The surface covered by the binder, a nanobody, is a patch of strands and loops on a Gnk2-homologous domain-containing protein from rosids. All structures and binding outcomes described here are computed, with no affinity measurements behind them. Residues are numbered sequentially along each chain, not by an antibody convention.

Target: MNLLNMLLISLFLSGCSCRADPLWNSCNGNTNISSSSRISANIDRLLAEVVSKTALTGYIATSLGKDPDKVYGLAECRGDVSSKDCLSCIRDAAKQIRQRCPNQADARIWYDYCFLRYNKDYFVREVNTS

Starting nanobody: QVQLVESGGGLVQAGGSLRLSCAVSGRIGSRSILGWFRQAPGKEREFVATIMWNGALILYADSVKGRFTISRDTAKNMVFLQMNSLKIEDTALYYCAVLGGGFFSEASYAEKYDYWGQGTQVTVSS

Predicted starting complex, target first:
């Protein structure tokens, strides 16, 4: 392996060290679902919307699908976190929550900079937007 | 470095209206959270309403929903609380507060707020 390849490998490894780790997660064992279910697929689509939109204002509450397969999601970033760091935190949260709670329809994950939850049951307090 | 000055309190008959103002000095981040809280004698400080400075989010306590409206004017660096259909139980010292580095889901918790005004008294008589 030449010096250039060792430098490129080192740069890739260094780039991975900047991501914050989650503080805590919760997988609700009363909400078990199959990874092949329509609810599970809707969770993945919901999370894609959450990742794409949360950093616009620092908060999103949204839903996806139709009953009985409808899912609800909420994500937010700390008020003093930049849009870039908010996006990075939410992207990692969306990845980690599915790895940690692959078979639960109600799951939560907490970071220093952000929070993410989804559930098959409605859970969001009414929040008005202007 | 943020200072808050409330005004607009006073004595009003039940069923009446008041408009509270909060002048904010210093820099307010676009995702900063501004709230109104109140404290009646012998009671703990309770949440009334909160707004994100960029206008994206508003939350009200159940006891004031439909009667009170929170708003802000970014050009004047001000937050307002329009109080309609006032009740005797709305009598309290009303505080404006700012949370610069927090989550909106925690915006109803007084202990999370960094900066507070001295308050303006609202007294509702029968």
């Amino acid at each position: 392996m030449n010096l250039l390849n060792m430098l490129l490998i080192s740069l890739f490894l260094s780039g991975c060290s900047c991501r914050a780790d989650p503080l805590w997660n919760s997988c609700n064992g009363n909400t078990n679902i199959s990874s092949s279910s329509r609810i599970s697929a809707n969770i993945d689509r919901l999370l894609a919307e959450v990742v794409s939109k949360t950093a616009l204002t620092g908060y999103i509450a949204t839903s996806l699908g139709k009953d009985p397969d409808k899912v609800y999601g909420l994500a937010e970033c700390r008020g003093d976190v930049s849009s870039k760091d908010c996006l990075s935190c939410i992207r990692d949260a969306a990845k980690q929550i599915r790895q940690r709670c692959p078979n639960q329809a109600d799951a939560r994950i907490w970071y220093d900079y952000c929070f993410l939850r989804y559930n098959k049951d409605y859970f969001v307090r009414e929040v008005n937007t202007s | 470095q943020v200072q808050l000055v409330e005004s607009g309190g006073g004595l009003v008959q039940a069923g009446g209206s008041l408009r509270l103002s909060c002048a904010v000095s210093g820099r307010i981040g676009s995702r900063s959270i501004l709230g109104w809280f109140r404290q009646a004698p012998g009671k703990e400080r309770e949440f009334v309403a909160t707004i994100m400075w960029n206008g994206a989010l508003i939350l009200y306590a159940d006891s004031v929903k439909g009667r009170f409206t929170i708003s802000r004017d970014t050009a004047k660096n001000m937050v307002f609380l329009q109080m309609n259909s006032l009740k005797i139980e709305d009598t309290a010292l009303y505080y404006c507060a700012v949370l610069g580095g927090g989550f909106f889901s925690e915006a109803s918790y007084a202990e999370k707020y960094d900066y507070w005004g001295q308050g303006t008294q609202v007294t509702v008589s029968s």

In the starting design, the first baseline, CDR1 and CDR3 meet the target's Glu76–Val81 stretch, while CDR2 lies against its Thr57, Tyr59 and C-terminal tail.

Given G102K in CDR3, the model would expect greatly diminished binding. The binder's Gly102 forms a backbone hydrogen bond with the target's Gly79. With lysine there, no reliable complex is predicted, so the loss cannot be traced to a particular contact.

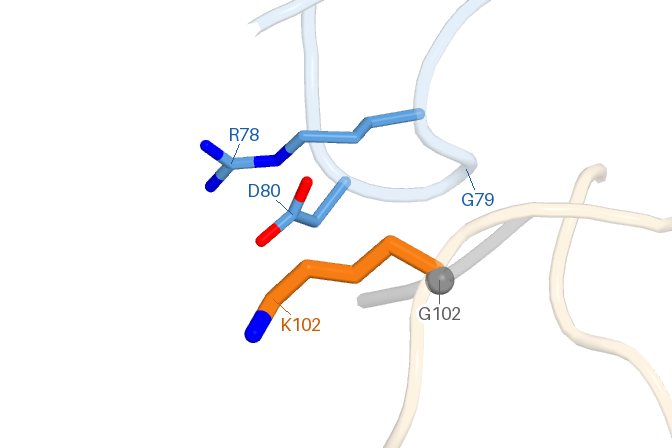
G102K beside target Arg78, Gly79 and Asp80, with the old side chain gray, the new one orange and target residues blue. In every panel, a dashed line is a polar contact in that particular model; the text goes by what most predictions agree on, which may be fewer bonds.

Computationally, the binder carrying L57V/G102K compares favorably with the baseline. In CDR2, the smaller Val57 keeps leucine's contact with target Tyr59 and exchanges Val127 for Glu126, while Lys102 preserves the backbone bond to Gly79. The binder also gains a hydrogen bond from Asn54 to target Thr57, a salt bridge from Asp62 to Arg125, and contact between Phe104 and Tyr59. Since lysine alone fares badly, valine may let the loops settle in a way that accommodates it. Both substitutions enter the baseline.

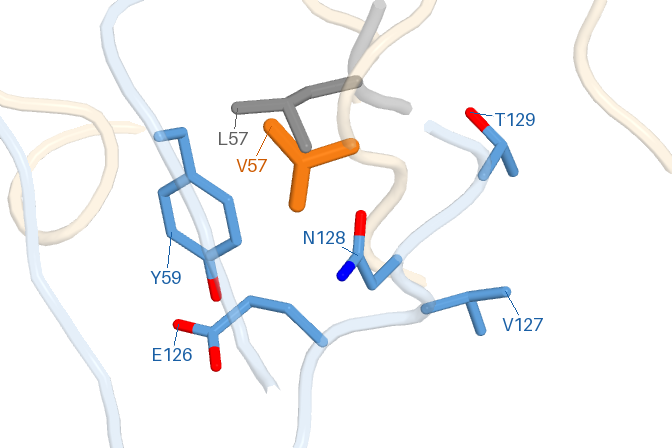
L57V with target Tyr59 and Glu126 through Thr129.

Carrying G100E, the binder is predicted to improve on the baseline, and the substitution is kept. Neither glycine nor glutamate at this CDR3 position touches the target consistently, so contacts do not explain the gain. Replacing a flexible glycine might steady the loop.

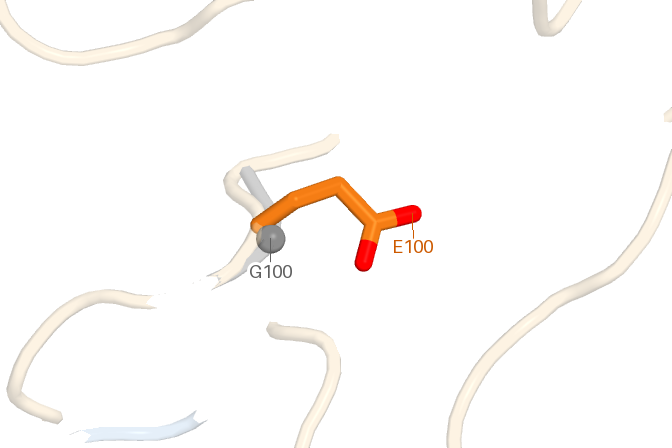
G100E, with no target residue close enough to be drawn.

F104R appears, in the model, to impair binding severely. The binder's Phe104 rests its ring against target Tyr59 while its backbone bonds to Glu76. Arginine yields no trustworthy complex, suggesting that a flexible, charged chain cannot stand in for the ring, even near an acidic residue.

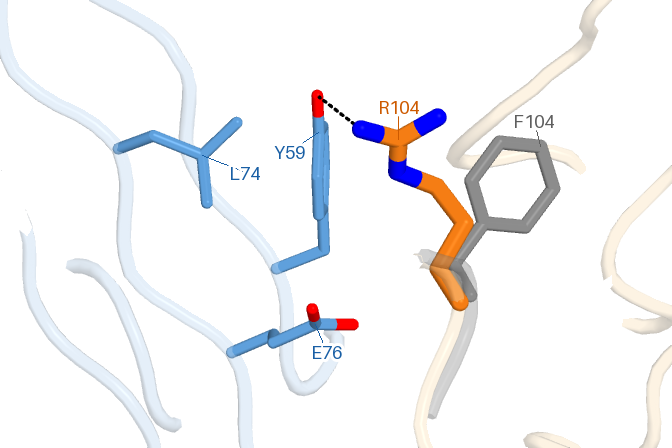
F104R with target Tyr59, Leu74 and Glu76.

For F103Y, the prediction is a regression from the baseline. The binder's Phe103 nestles among target Glu76, Cys77, Arg78, Tyr113 and Cys114. Tyrosine keeps these contacts and adds hydrogen bonds to the backbone of Tyr111 and Cys114, which may not repay the cost of stripping water from its hydroxyl.

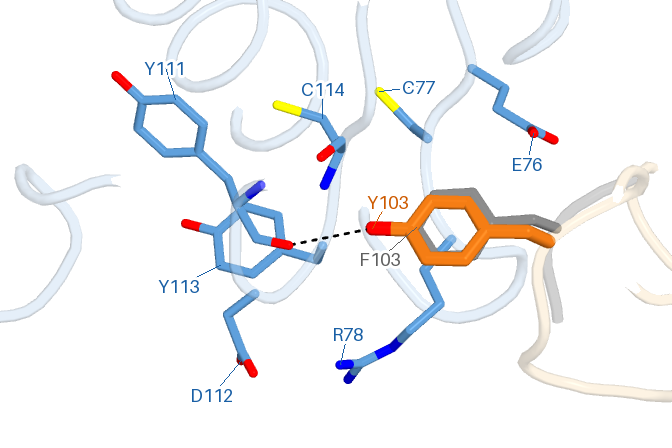
F103Y amid target Glu76 through Arg78 and Tyr111 through Cys114.

The complex bearing F104N is predicted to be much looser than the baseline. Asparagine retains the backbone bond to target Glu76 but gives up Tyr59, and the binder's neighboring Ser105 loses its side-chain bond to Glu76. Taken with the arginine result, this points to a need for nonpolar bulk at position 104.

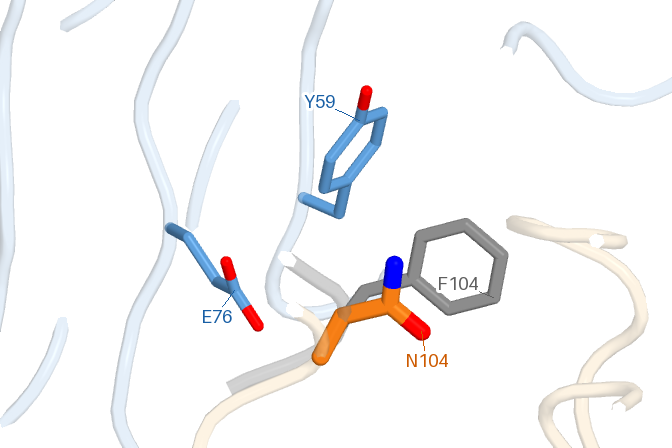
F104N with target Tyr59 and Glu76.

Given R31L/V57G, the model would expect far weaker binding. In CDR1, Arg31 lies against target Gly58 and Gly79 and hydrogen-bonds to the backbone of Arg78 and Val81; leucine keeps only the Gly79 contact. Meanwhile, the binder's Gly57 only grazes target Tyr59, and its Asn54 no longer rests against Thr57. This trial cannot apportion the loss between the two substitutions.

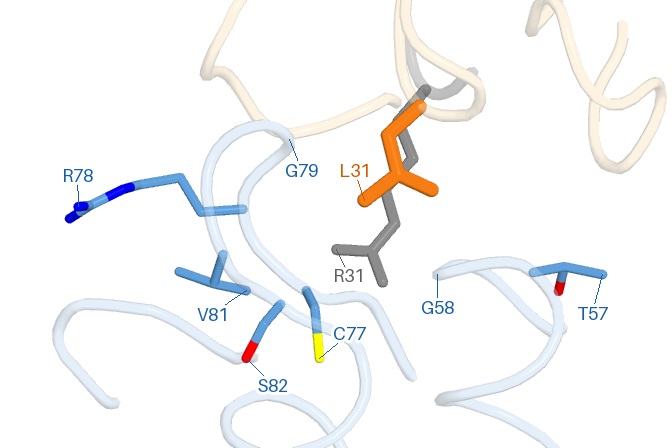
R31L with target Thr57, Gly58, Cys77 through Gly79, Val81 and Ser82.

Computationally, the binder carrying R31A compares very unfavorably with the baseline. Alanine still touches target Gly79 but loses Gly58 and both backbone partners, and a new contact between binder Met52 and target Tyr59 does not compensate. Arginine's reach and its ability to donate several hydrogen bonds probably suit this exposed backbone.

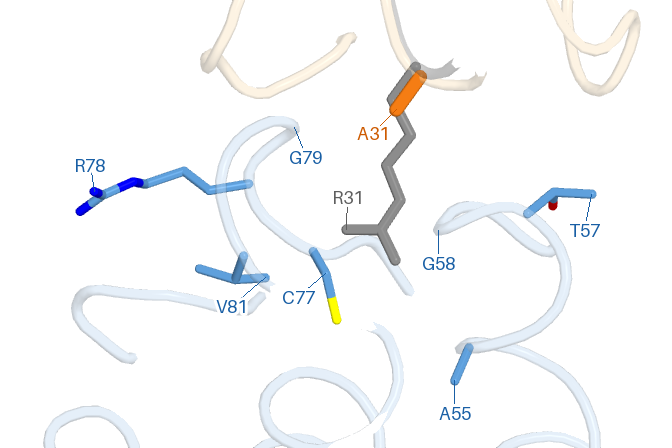
R31A with target Ala55, Thr57, Gly58, Cys77 through Gly79 and Val81.

With S105Y, the binder is predicted to bind better, and it becomes the baseline. Tyrosine gives up serine's side-chain hydrogen bond to target Glu76 but keeps the backbone bond, and lays its ring against Glu76 and Phe115. The broader contact seems to outweigh both the lost bond and some lost contact between binder Asn54 and target Thr57.

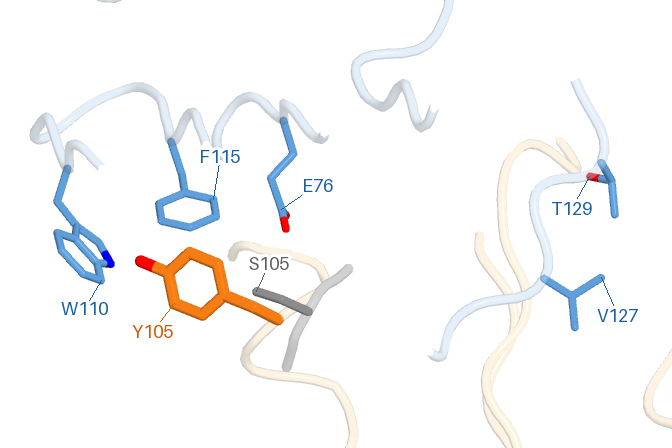
S105Y with target Glu76, Trp110, Phe115, Val127 and Thr129.

R31L on its own appears to impair modelled binding sharply. Leucine again holds only target Gly79, and the binder shifts on the surface: in CDR2, Gly55, Ala56 and Val57 lose contacts with target Thr129, Thr57 and Glu126, respectively. Hydrophobic bulk thus seems no replacement for arginine, which may help position the whole nanobody.

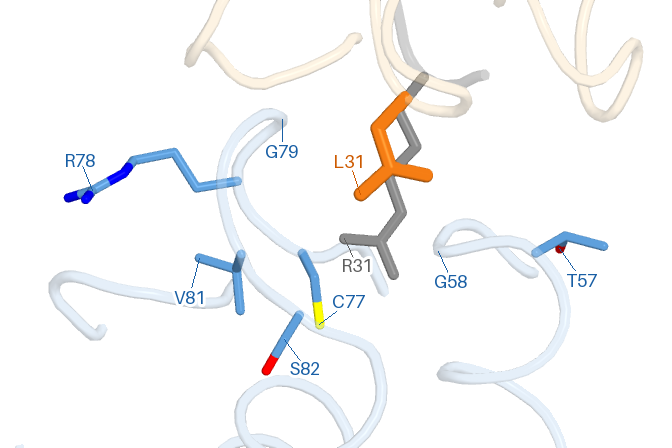
R31L with target Thr57, Gly58, Cys77 through Gly79, Val81 and Ser82.

For F103Y/Y105L, the computed result is a large regression. The binder's Tyr103 adds contact with target Phe115 and a bond to the Cys114 backbone, and its Asn54 regains contact with Thr57. Leu105 keeps Phe115 and the backbone bond to Glu76 but no longer lies against that glutamate. F103Y is already unfavorable alone, and losing the ring at 105 plausibly adds to the penalty.

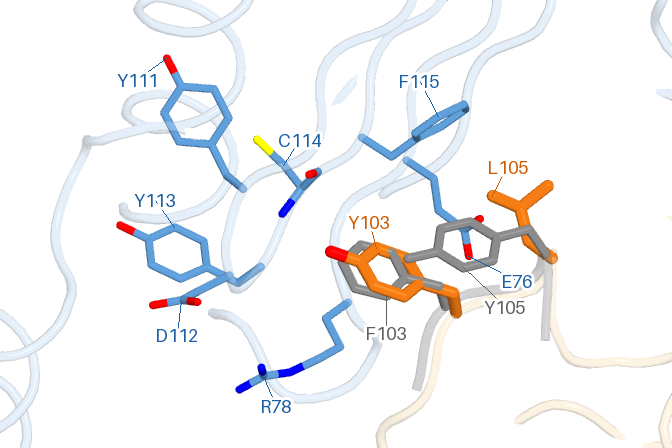
F103Y/Y105L with target Glu76, Arg78 and Tyr111 through Phe115.

The complex bearing V57Y/G101H is expected to be much looser than the baseline. The binder's Tyr57 keeps target Tyr59 but trades Glu126 for Val124, while His101 presses against Asp80, which glycine only brushes. Despite new contacts from binder Met52 and Tyr109, Gly55 and Ile58 lose their bonds to the target's tail, Arg31 loses Gly58, and Lys65 approaches the like-charged target Arg125. Added bulk at either position may be displacing the loops.

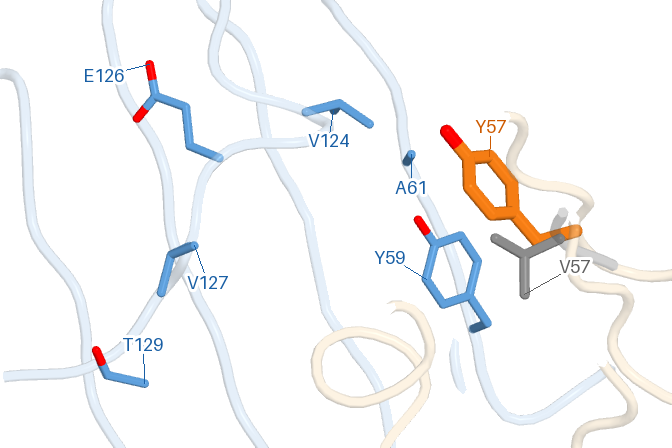
V57Y with target Tyr59, Ala61, Val124, Glu126, Val127 and Thr129.

Given A56G/K102G, predicted binding is greatly diminished. The binder's Ala56 touches target Thr57 and hydrogen-bonds through its backbone to Thr129, whereas glycine holds neither, perhaps because it leaves CDR2 too flexible. Gly102 retains the bond to target Gly79. The visible damage is therefore at 56, although a cost from removing the lysine cannot be excluded.

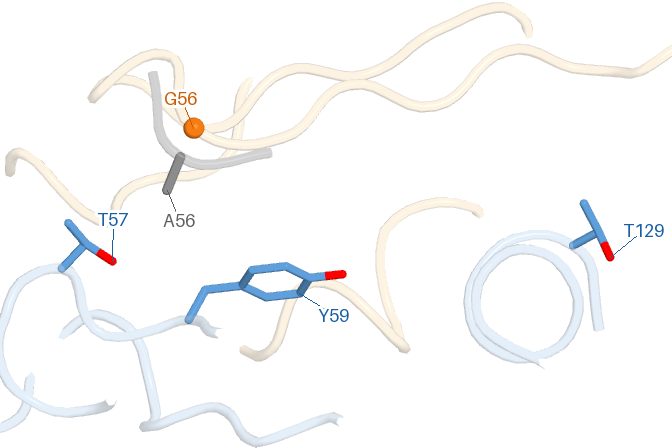
A56G with target Thr57, Tyr59 and Thr129.

Computationally, the binder carrying A56F falls far short of the baseline. The ring touches target Thr57 and Ser130, but the backbone bonds to Thr129 disappear, and binder Leu59 loses contact with Glu126. A large side chain here probably holds CDR2 too far from the tail for their backbones to pair.

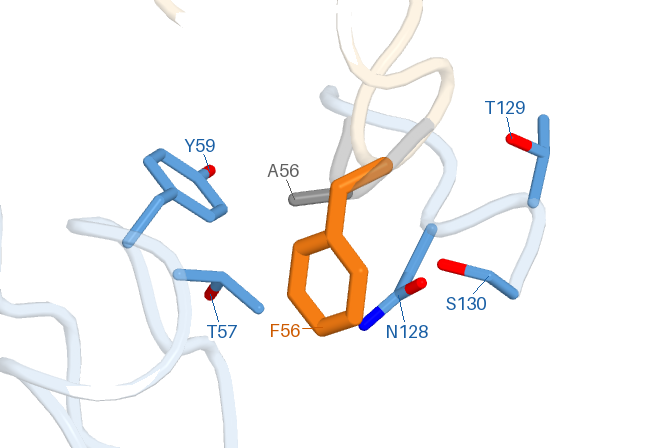
A56F with target Thr57, Tyr59 and Asn128 through Ser130.

Carrying N54L/L59W, the binder is strongly impaired in predicted binding. Leu54 cannot make asparagine's hydrogen bond to the target's Thr57 backbone and finds no lasting partner. Trp59 keeps target Arg125 but loses Glu126. Binder Met52 gains Tyr59, yet Arg31, Gly55 and Ala56 each lose a contact. Either substitution could be responsible.

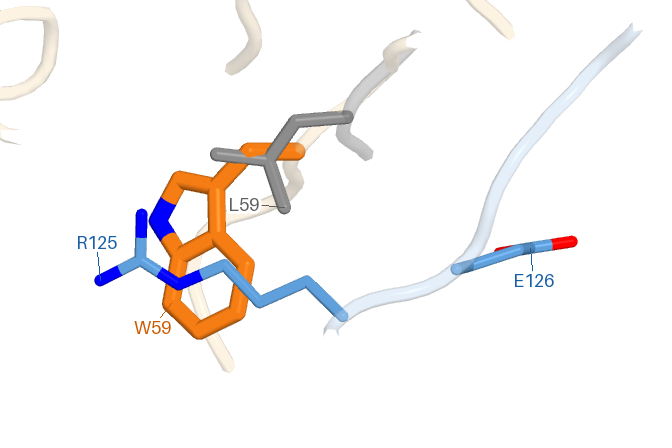
L59W with target Arg125 and Glu126.

A56T/I58K appears to have little effect on computed binding, and the baseline stands. The binder's Thr56 preserves the bonds to target Thr129 and the contact with Thr57, adding Tyr59 and Ser130. Lys58 keeps the backbone bond to Val127 but loses isoleucine's contact with Thr129. Intact backbone pairing may explain the tolerance, though a gain and a loss could also be cancelling.

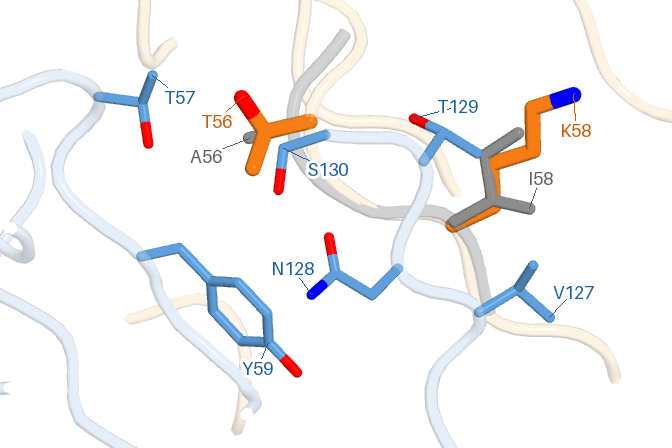
A56T/I58K with target Thr57, Tyr59 and Val127 through Ser130.

The best design overall carries L57V/G100E/G102K/S105Y. It has a confidently modelled interface and is predicted to bind far better than the starting nanobody.

Final nanobody: QVQLVESGGGLVQAGGSLRLSCAVSGRIGSRSILGWFRQAPGKEREFVATIMWNGAVILYADSVKGRFTISRDTAKNMVFLQMNSLKIEDTALYYCAVLEGKFFYEASYAEKYDYWGQGTQVTVSS

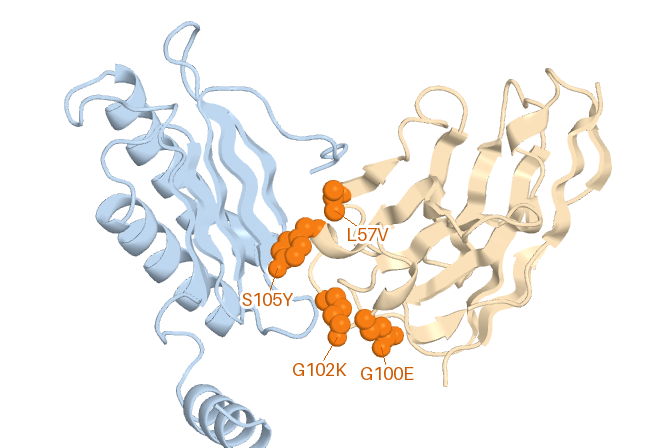
The whole final complex, with the target pale blue, the binder pale orange and side chains that differ from the start as orange spheres.

For this target, the predictions favor a binder with three aromatic residues in CDR3: Phe103 among target Glu76–Arg78, Tyr113 and Cys114; Phe104, which in the final complex lies against Glu126; and Tyr105 against Glu76 and Phe115. In CDR1 they favor Arg31, whose long side chain hydrogen-bonds to the target's backbone. In CDR2 they favor compact residues, alanine or possibly threonine at 56 and valine at 57, that leave the loop's backbone paired with target Val127 and Thr129. Asn54 and Leu59 are best retained, although neither is tested alone. Glu100 helps without steady contact, and Lys102 is supported only alongside Val57. The predictions disfavor alanine or leucine at 31, a bulky ring and probably glycine at 56, a hydroxyl on the ring at 103, and polar or charged replacements at 104.